The target is alginate biosynthesis protein AlgA from Comamonadaceae.

Target sequence: MRPWGWYETVSEVTGNKIKRIQVAPGQQLSLQKHSQRAEHWVVTKGTARITLGDKEFDLTPGQHCDIAMGQVHRLANQSDETVEIVEVQFGSYLGEDDIVRLEDHYGRV

Starting minibinder: SSITKEEMEAMLDNAQKMLDSMEEPSPFMKALYKVAKHIFQKYGNEEAYKIAEPLLNVLKKEIEKAKKKEKKKKKQ

In silico complex, binder last:
């Protein structure tokens, strides 16, 4: 378990990985980018605060966004309730070493 | 394994029908369908179909699990 919450890998095949991610109240993931994959996020619970490039906005259940290769992004939870998203990763390389963390509120594991 | 556009359209249609048949589809199930449909519609190519298909397979598994749970509730 990580300080911000947890994730579950729901499916993983070559070029495609699906995660369910929960963020605890008041917590956030690191600001990051990756060059070899794109992502799509759909909110399933709570109100997610999204950083995407130079924009910041909220998504509620059923709303979604695209994250392009190399685009800076962050998932945050500024509320009292759990936030959950489905994250789909797709691209030529899905390894964790493609991740560049620009702002890390927590230690990496 | 390559999936054709027509096969993907059939999978999307089937998934929609399965969701519509549920009394209480979960937000997670709805999200899986929405993402699969979005990817198919936005890109519309073989690479996109390879991404969308696993989403629909996970969705099918979730629906089957949930229907098993619904069936138990009705027997009570």

All structures and binding outcomes here come from prediction, and none has been measured.

## Trial 1: K34I

The starting design, which is the first reference, has no reliable bound pose, so K34 on its helix 2 has no assignable contacts. Where K34I is made, predicted affinity climbs sharply, and the variant becomes the reference. I34 rests against target V42, G62 and H64. A branched hydrocarbon probably suits this patch of strands better than a flexible, charged lysine.

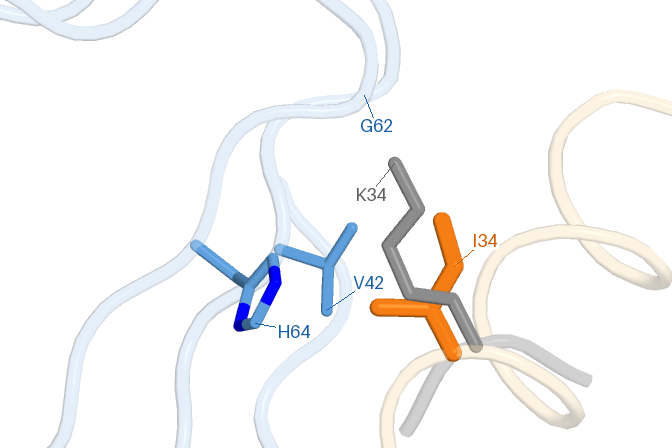
K34I with target V42, G62 and H64, showing the old side chain in gray, the new in orange and target residues in blue. In every panel, a dashed line is a polar contact in that particular model; the description keeps to bonds found in a majority of the models.

## Trial 2: I51N

Binder I51, on helix 3, touches target F90 and makes a backbone hydrogen bond to target N16. The I51N variant is expected to keep roughly the affinity of the reference, and is not adopted. N51 retains both contacts, suggesting that neither requires isoleucine.

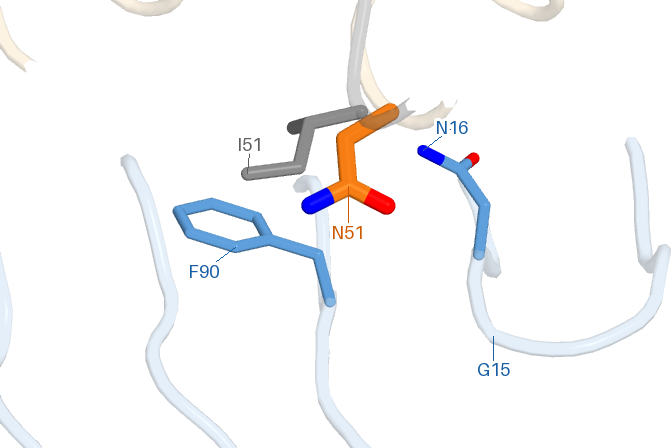
I51N with target G15, N16 and F90.

## Trial 3: H38D and N57Q

Binder H38, on helix 2, lies against target H40, H64 and D66 and hydrogen-bonds to D66, while binder N57, on helix 3, has no lasting contact. With H38D and N57Q, modelled binding deteriorates greatly versus the reference, and both are dropped. No reliable pose remains. Repulsion between the new aspartate and target D66 is plausible, but neither substitution is tested alone.

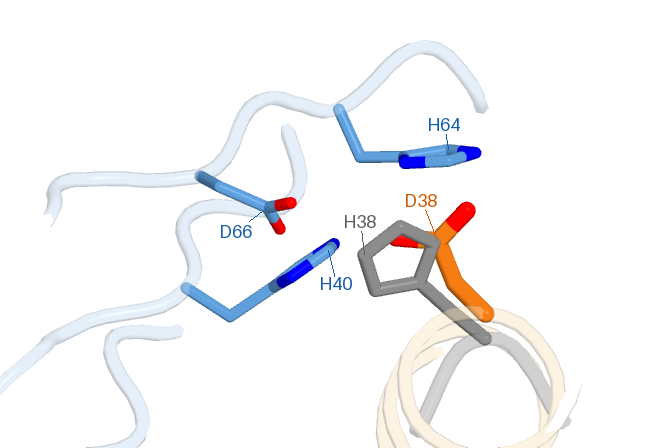
H38D with target H40, H64 and D66.

## Trial 4: F28E

Binder F28, on helix 2, covers target V10 and V86. Predicted binding strength for the F28E variant is far lower than for the reference, which stays. E28 forms a salt bridge with target R20 but sits near the like charges of target E8 and E84, and binder P54 loses touch with target V13 and N16. The salt bridge apparently cannot offset the repulsion and lost nonpolar packing.

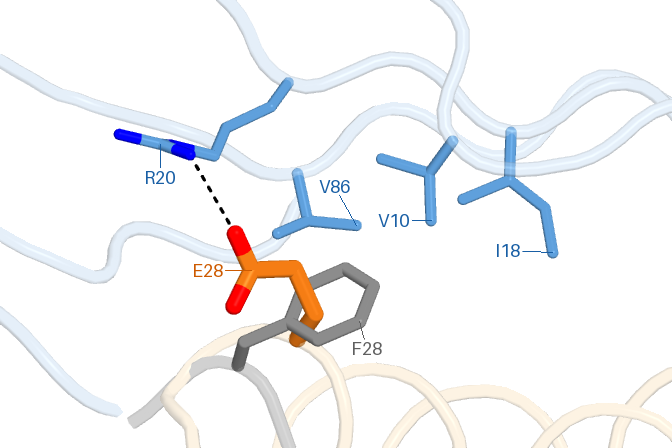
F28E with target V10, I18, R20 and V86.

## Trial 5: F28S and L32F

On binder helix 2, F28 contacts target V10 and V86, and L32 contacts target I18. F28S and L32F, applied together, yield a much looser binder in the prediction and are discarded. The variant cannot be placed with confidence. Serine may leave the valines uncovered, and the larger residue at 32 may add crowding.

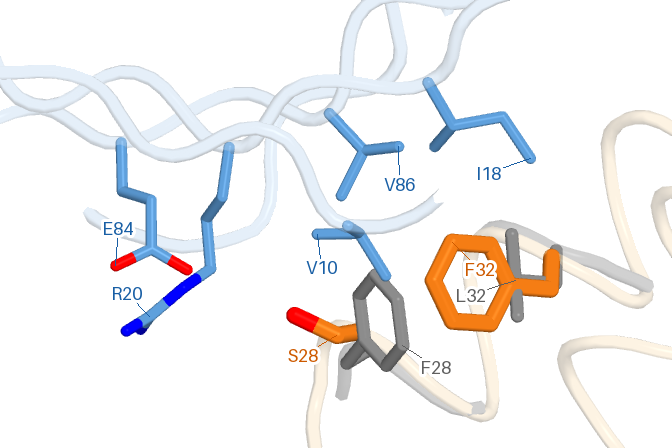
F28S and L32F with target V10, I18, R20, E84 and V86.

## Trial 6: V58W

Binder V58, on helix 3, leans on target I18. After V58W, the binder is predicted to bind far more loosely, so valine stays. No dependable pose emerges, perhaps because tryptophan is too bulky for the space beside I18.

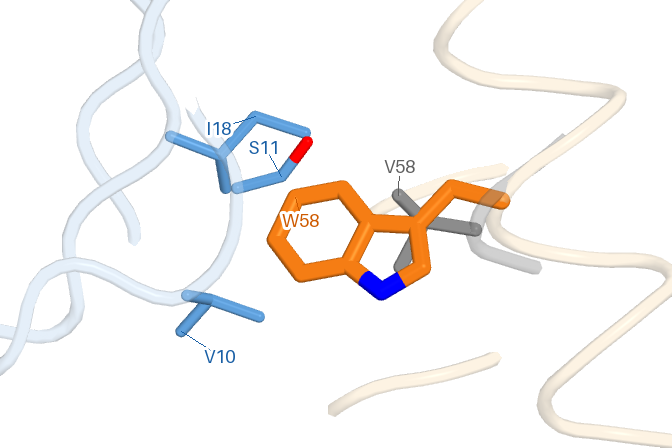
V58W laid onto the reference pose, with target V10, S11 and I18.

## Trial 7: F28A

The ring of binder F28 meets target V10 and V86. Where F28A is made, computed affinity falls steeply, and the reference stands. The variant has no trustworthy pose. Alanine adds neither charge nor bulk, so loss of the ring's packing is the likely cause.

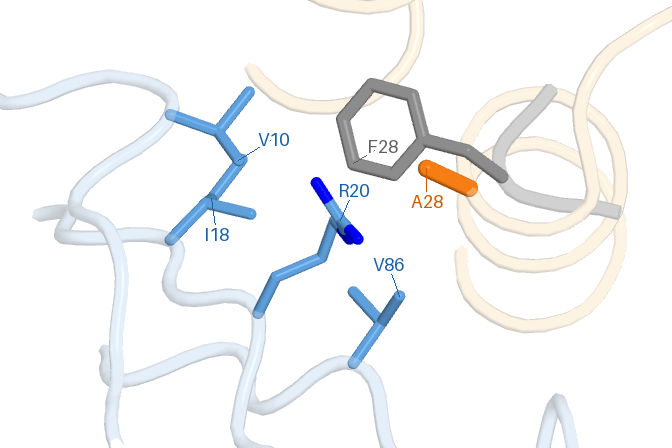
F28A with target V10, I18, R20 and V86.

## Trial 8: I3M

Binder I3 sits in a loop near the N-terminus, without consistent target contact. The I3M variant is expected to roughly match the reference in affinity, and is not carried forward. M3 also finds no partner, which probably explains the indifference.

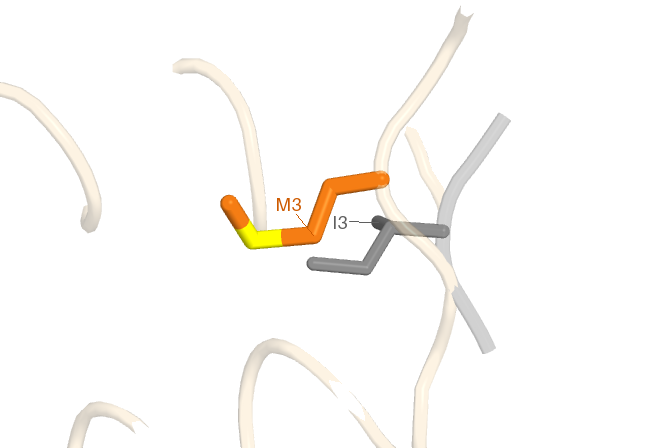
I3M, with no target residue near enough to draw.

## Trial 9: V35S

Binder V35, on helix 2, sits against target H40 and V88. With V35S, modelled binding improves, and this variant becomes the reference. S35 gives up that packing and hydrogen-bonds to H40. A small hydroxyl group seems a better partner for the polar histidine ring than valine's methyl groups.

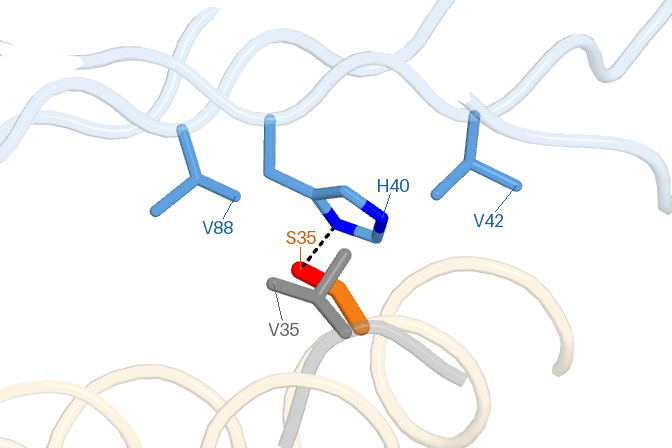
V35S with target H40, V42 and V88.

## Trial 10: H38N

Binder H38 packs against target H40, H64 and D66, with a hydrogen bond to D66. Predicted binding strength for the H38N variant is lower than for the reference, so histidine stays. N38 hydrogen-bonds to both H40 and D66 and still rests on the target histidines, but no longer packs against D66. The ring's fit may be worth more than the added bond.

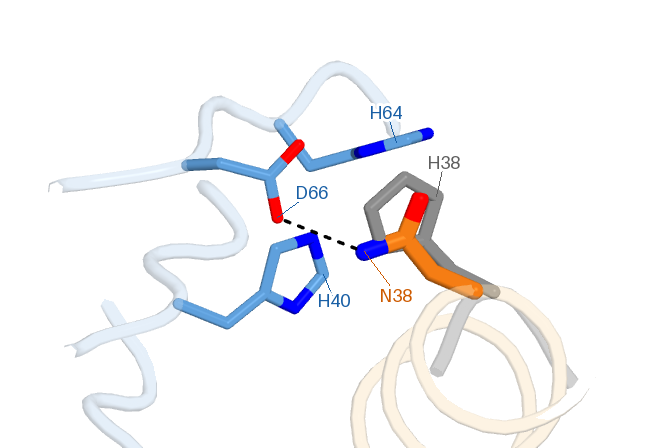
H38N with target H40, H64 and D66.

## Trial 11: H38Q and L55V

Binder H38 engages target H40, H64 and D66, while binder L55, on helix 3, contacts target I18 and V88. H38Q and L55V together yield a much looser binder in the model and are rejected. Q38 keeps the histidine contacts but loses D66, and V55 keeps leucine's partners with a shorter side chain. Either the missing hydrogen bond or thinner packing could be responsible.

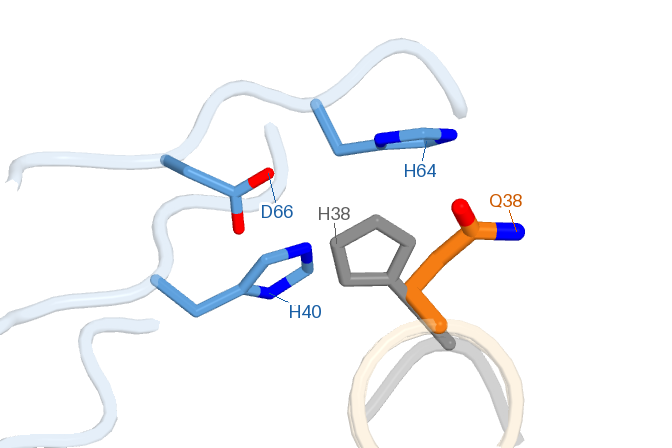
H38Q with target H40, H64 and D66.

## Trial 12: F28I and L55Y

In this reference, binder F28 touches target V10, R20 and V86, and binder L55 touches target I18 and V88. After F28I and L55Y, the binder is expected to bind far more loosely, and neither is kept. I28 reaches only V10, while Y55 retains its partners and adds packing and a hydrogen bond with target N16. Reduced coverage at 28 or excess bulk at 55 may outweigh that gain.

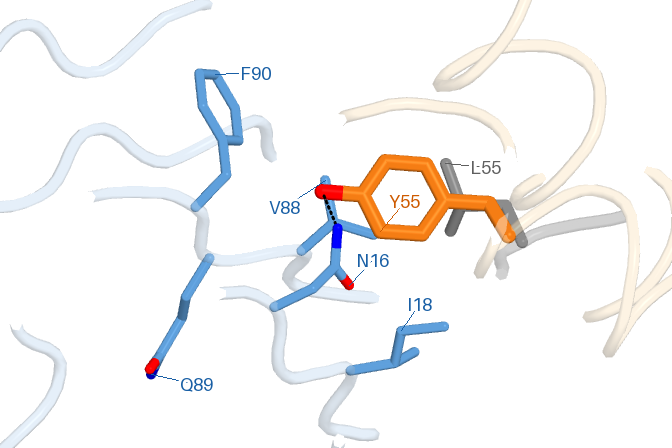
L55Y with target N16, I18, V88, Q89 and F90.

## Trial 13: V58T

Binder V58 rests on target I18. Where V58T is made, predicted affinity is essentially preserved, and the reference is unchanged. T58 only grazes target V10, S11 and I18. Taken with V58W, this suggests that modest size matters more here than firm nonpolar contact.

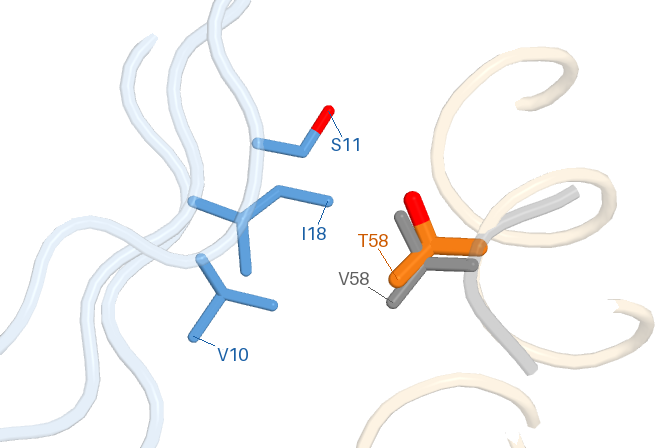
V58T with target V10, S11 and I18.

## Trial 14: E46Q and P54N

On binder helix 3, E46 has no persistent target contact, and P54 lies against target V13 and N16. The E46Q and P54N variant is predicted to gain affinity, and becomes the reference. Q46 remains unengaged, while N54 hydrogen-bonds to target S11 and N16. Binder I51 trades its backbone hydrogen bond to N16 for packing against it. The new bonds and removal of a helical proline are plausible causes, though neither substitution is isolated.

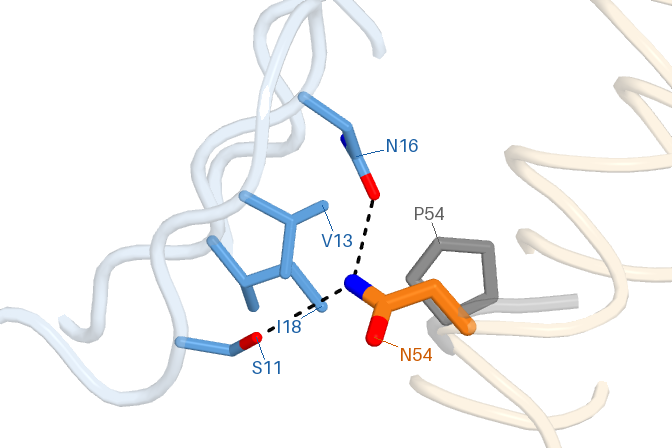
P54N with target S11, V13, N16 and I18.

## Trial 15: E47Q

Binder E47, on helix 3, has no regular target partner. With E47Q, computed binding holds about steady versus the reference, which is retained. Q47 just brushes target G91, so the charge at this peripheral position probably matters little.

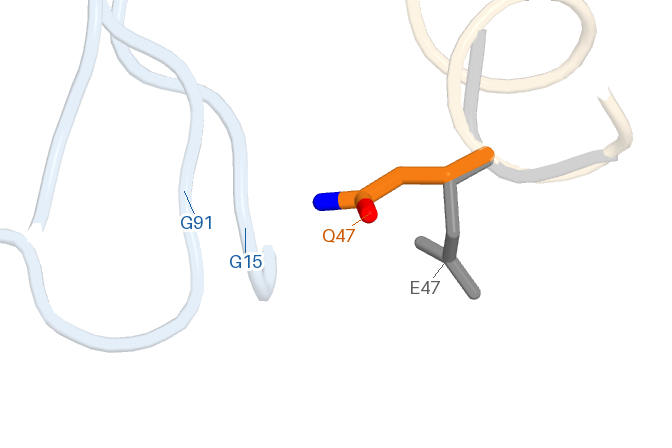
E47Q with target G15 and G91.

## Trial 16: A31L and K42A

On binder helix 2, A31 nestles against target V42 and V86, and K42 packs against target D66, forming a salt bridge. Predicted binding strength for the A31L and K42A variant is far below that of the reference, and both are dropped. No convincing pose is found. Leucine may overfill a tight space, and alanine cannot form the salt bridge, but the effects cannot be separated.

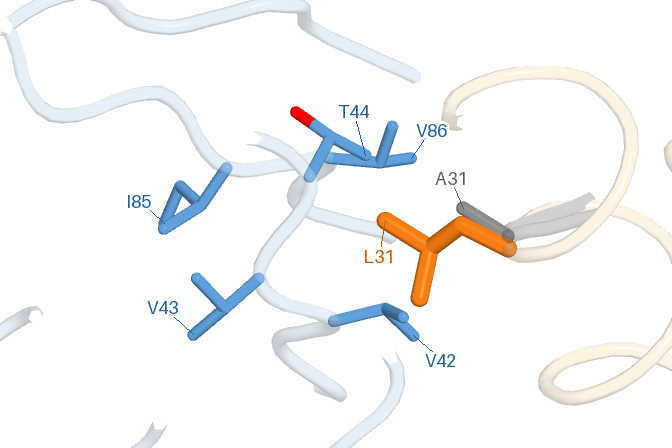
A31L laid onto the reference pose, with target V42, V43, T44, I85 and V86.

## Trial 17: F28R and A31L

Binder F28 covers target V10, R20 and V86, and binder A31 meets target V42 and V86. F28R and A31L, applied together, are predicted to yield a much looser binder and are set aside. The pose is again uncertain. Arginine may be repelled by target R20, and leucine may crowd the valines, although A31L is never tested alone.

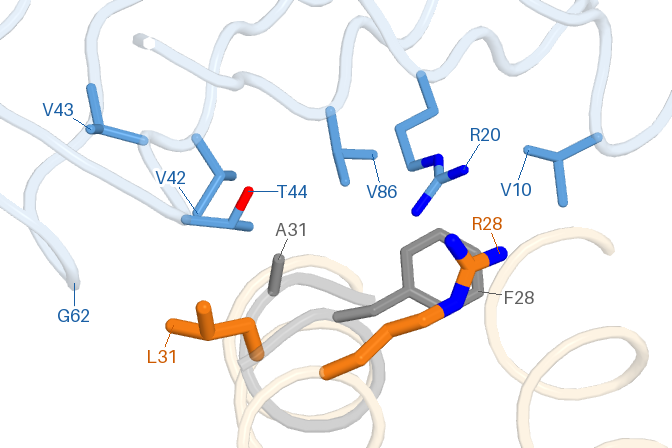
A31L and F28R with target V10, R20, V42, V43, T44, G62 and V86.

## Trial 18: I34V

Binder I34 contacts target V42, G62 and H64. After I34V, the binder is expected to bind much as before, and isoleucine stays. V34 loses G62 but holds V42 and H64, which appear to be the contacts that matter.

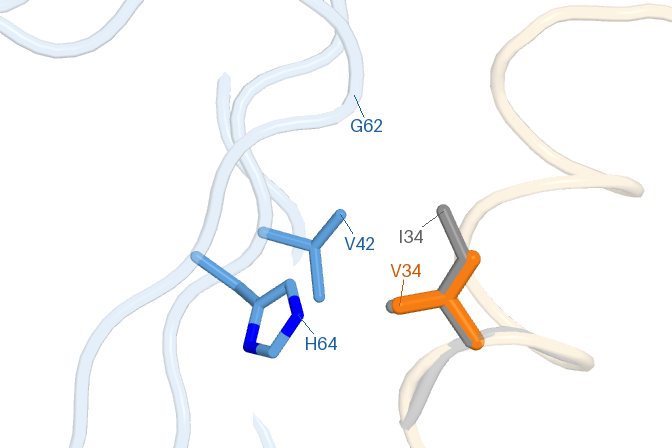
I34V with target V42, G62 and H64.

## Trial 19: L55F

Binder L55 fits against target I18 and V88. Where L55F is made, modelled affinity drops sharply, so leucine stays. F55 touches the same residues, and binder L32 gains contact with I18, so the contacts do not explain the loss. A rigid ring may simply fit less well than leucine.

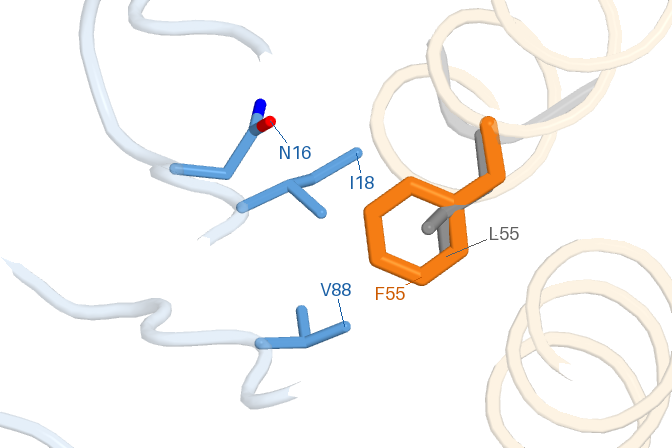
L55F with target N16, I18 and V88.

## Final design

The best design overall carries K34I, V35S, E46Q and P54N. It is predicted to bind far better than the starting design, with a confidently modelled interface.

Final sequence: SSITKEEMEAMLDNAQKMLDSMEEPSPFMKALYISAKHIFQKYGNQEAYKIAENLLNVLKKEIEKAKKKEKKKKKQ

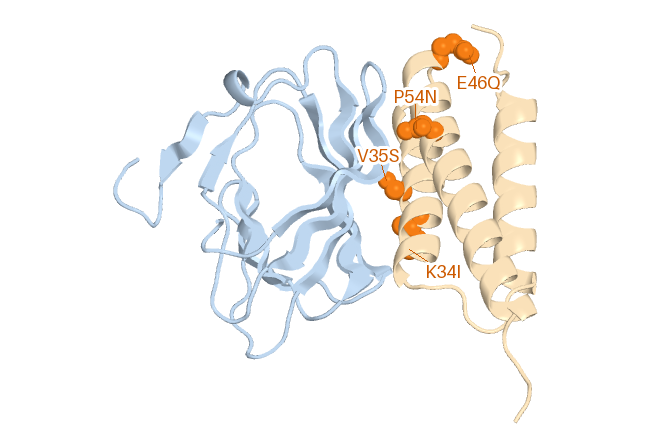
The final complex, with the target pale blue, the binder pale orange and side chains that differ from the start as orange spheres.

## What AlgA wants from a binder

The predictions favor binder helices 2 and 3 lying across the target's strands with well-sized nonpolar side chains. These are phenylalanine at 28 over target V10, R20 and V86, isoleucine or valine at 34 against target V42 and H64, leucine at 55 against target I18 and V88, and probably alanine at 31. Binder P27 on target T44, and binder I39 and Y43 on target F90, add packing that no trial tests.

At polar sites, the predictions favor serine at 35 for target H40 and histidine at 38 for target H40, H64 and D66. Asparagine at 54 for target S11 and N16, and lysine at 42 for target D66, are supported only by paired substitutions.

The predictions disfavor a small or charged residue at 28, lysine at 34, asparagine at 38, phenylalanine at 55 and tryptophan at 58. Paired trials also cast doubt on leucine at 31 and on the other replacements tried at 38 and 55.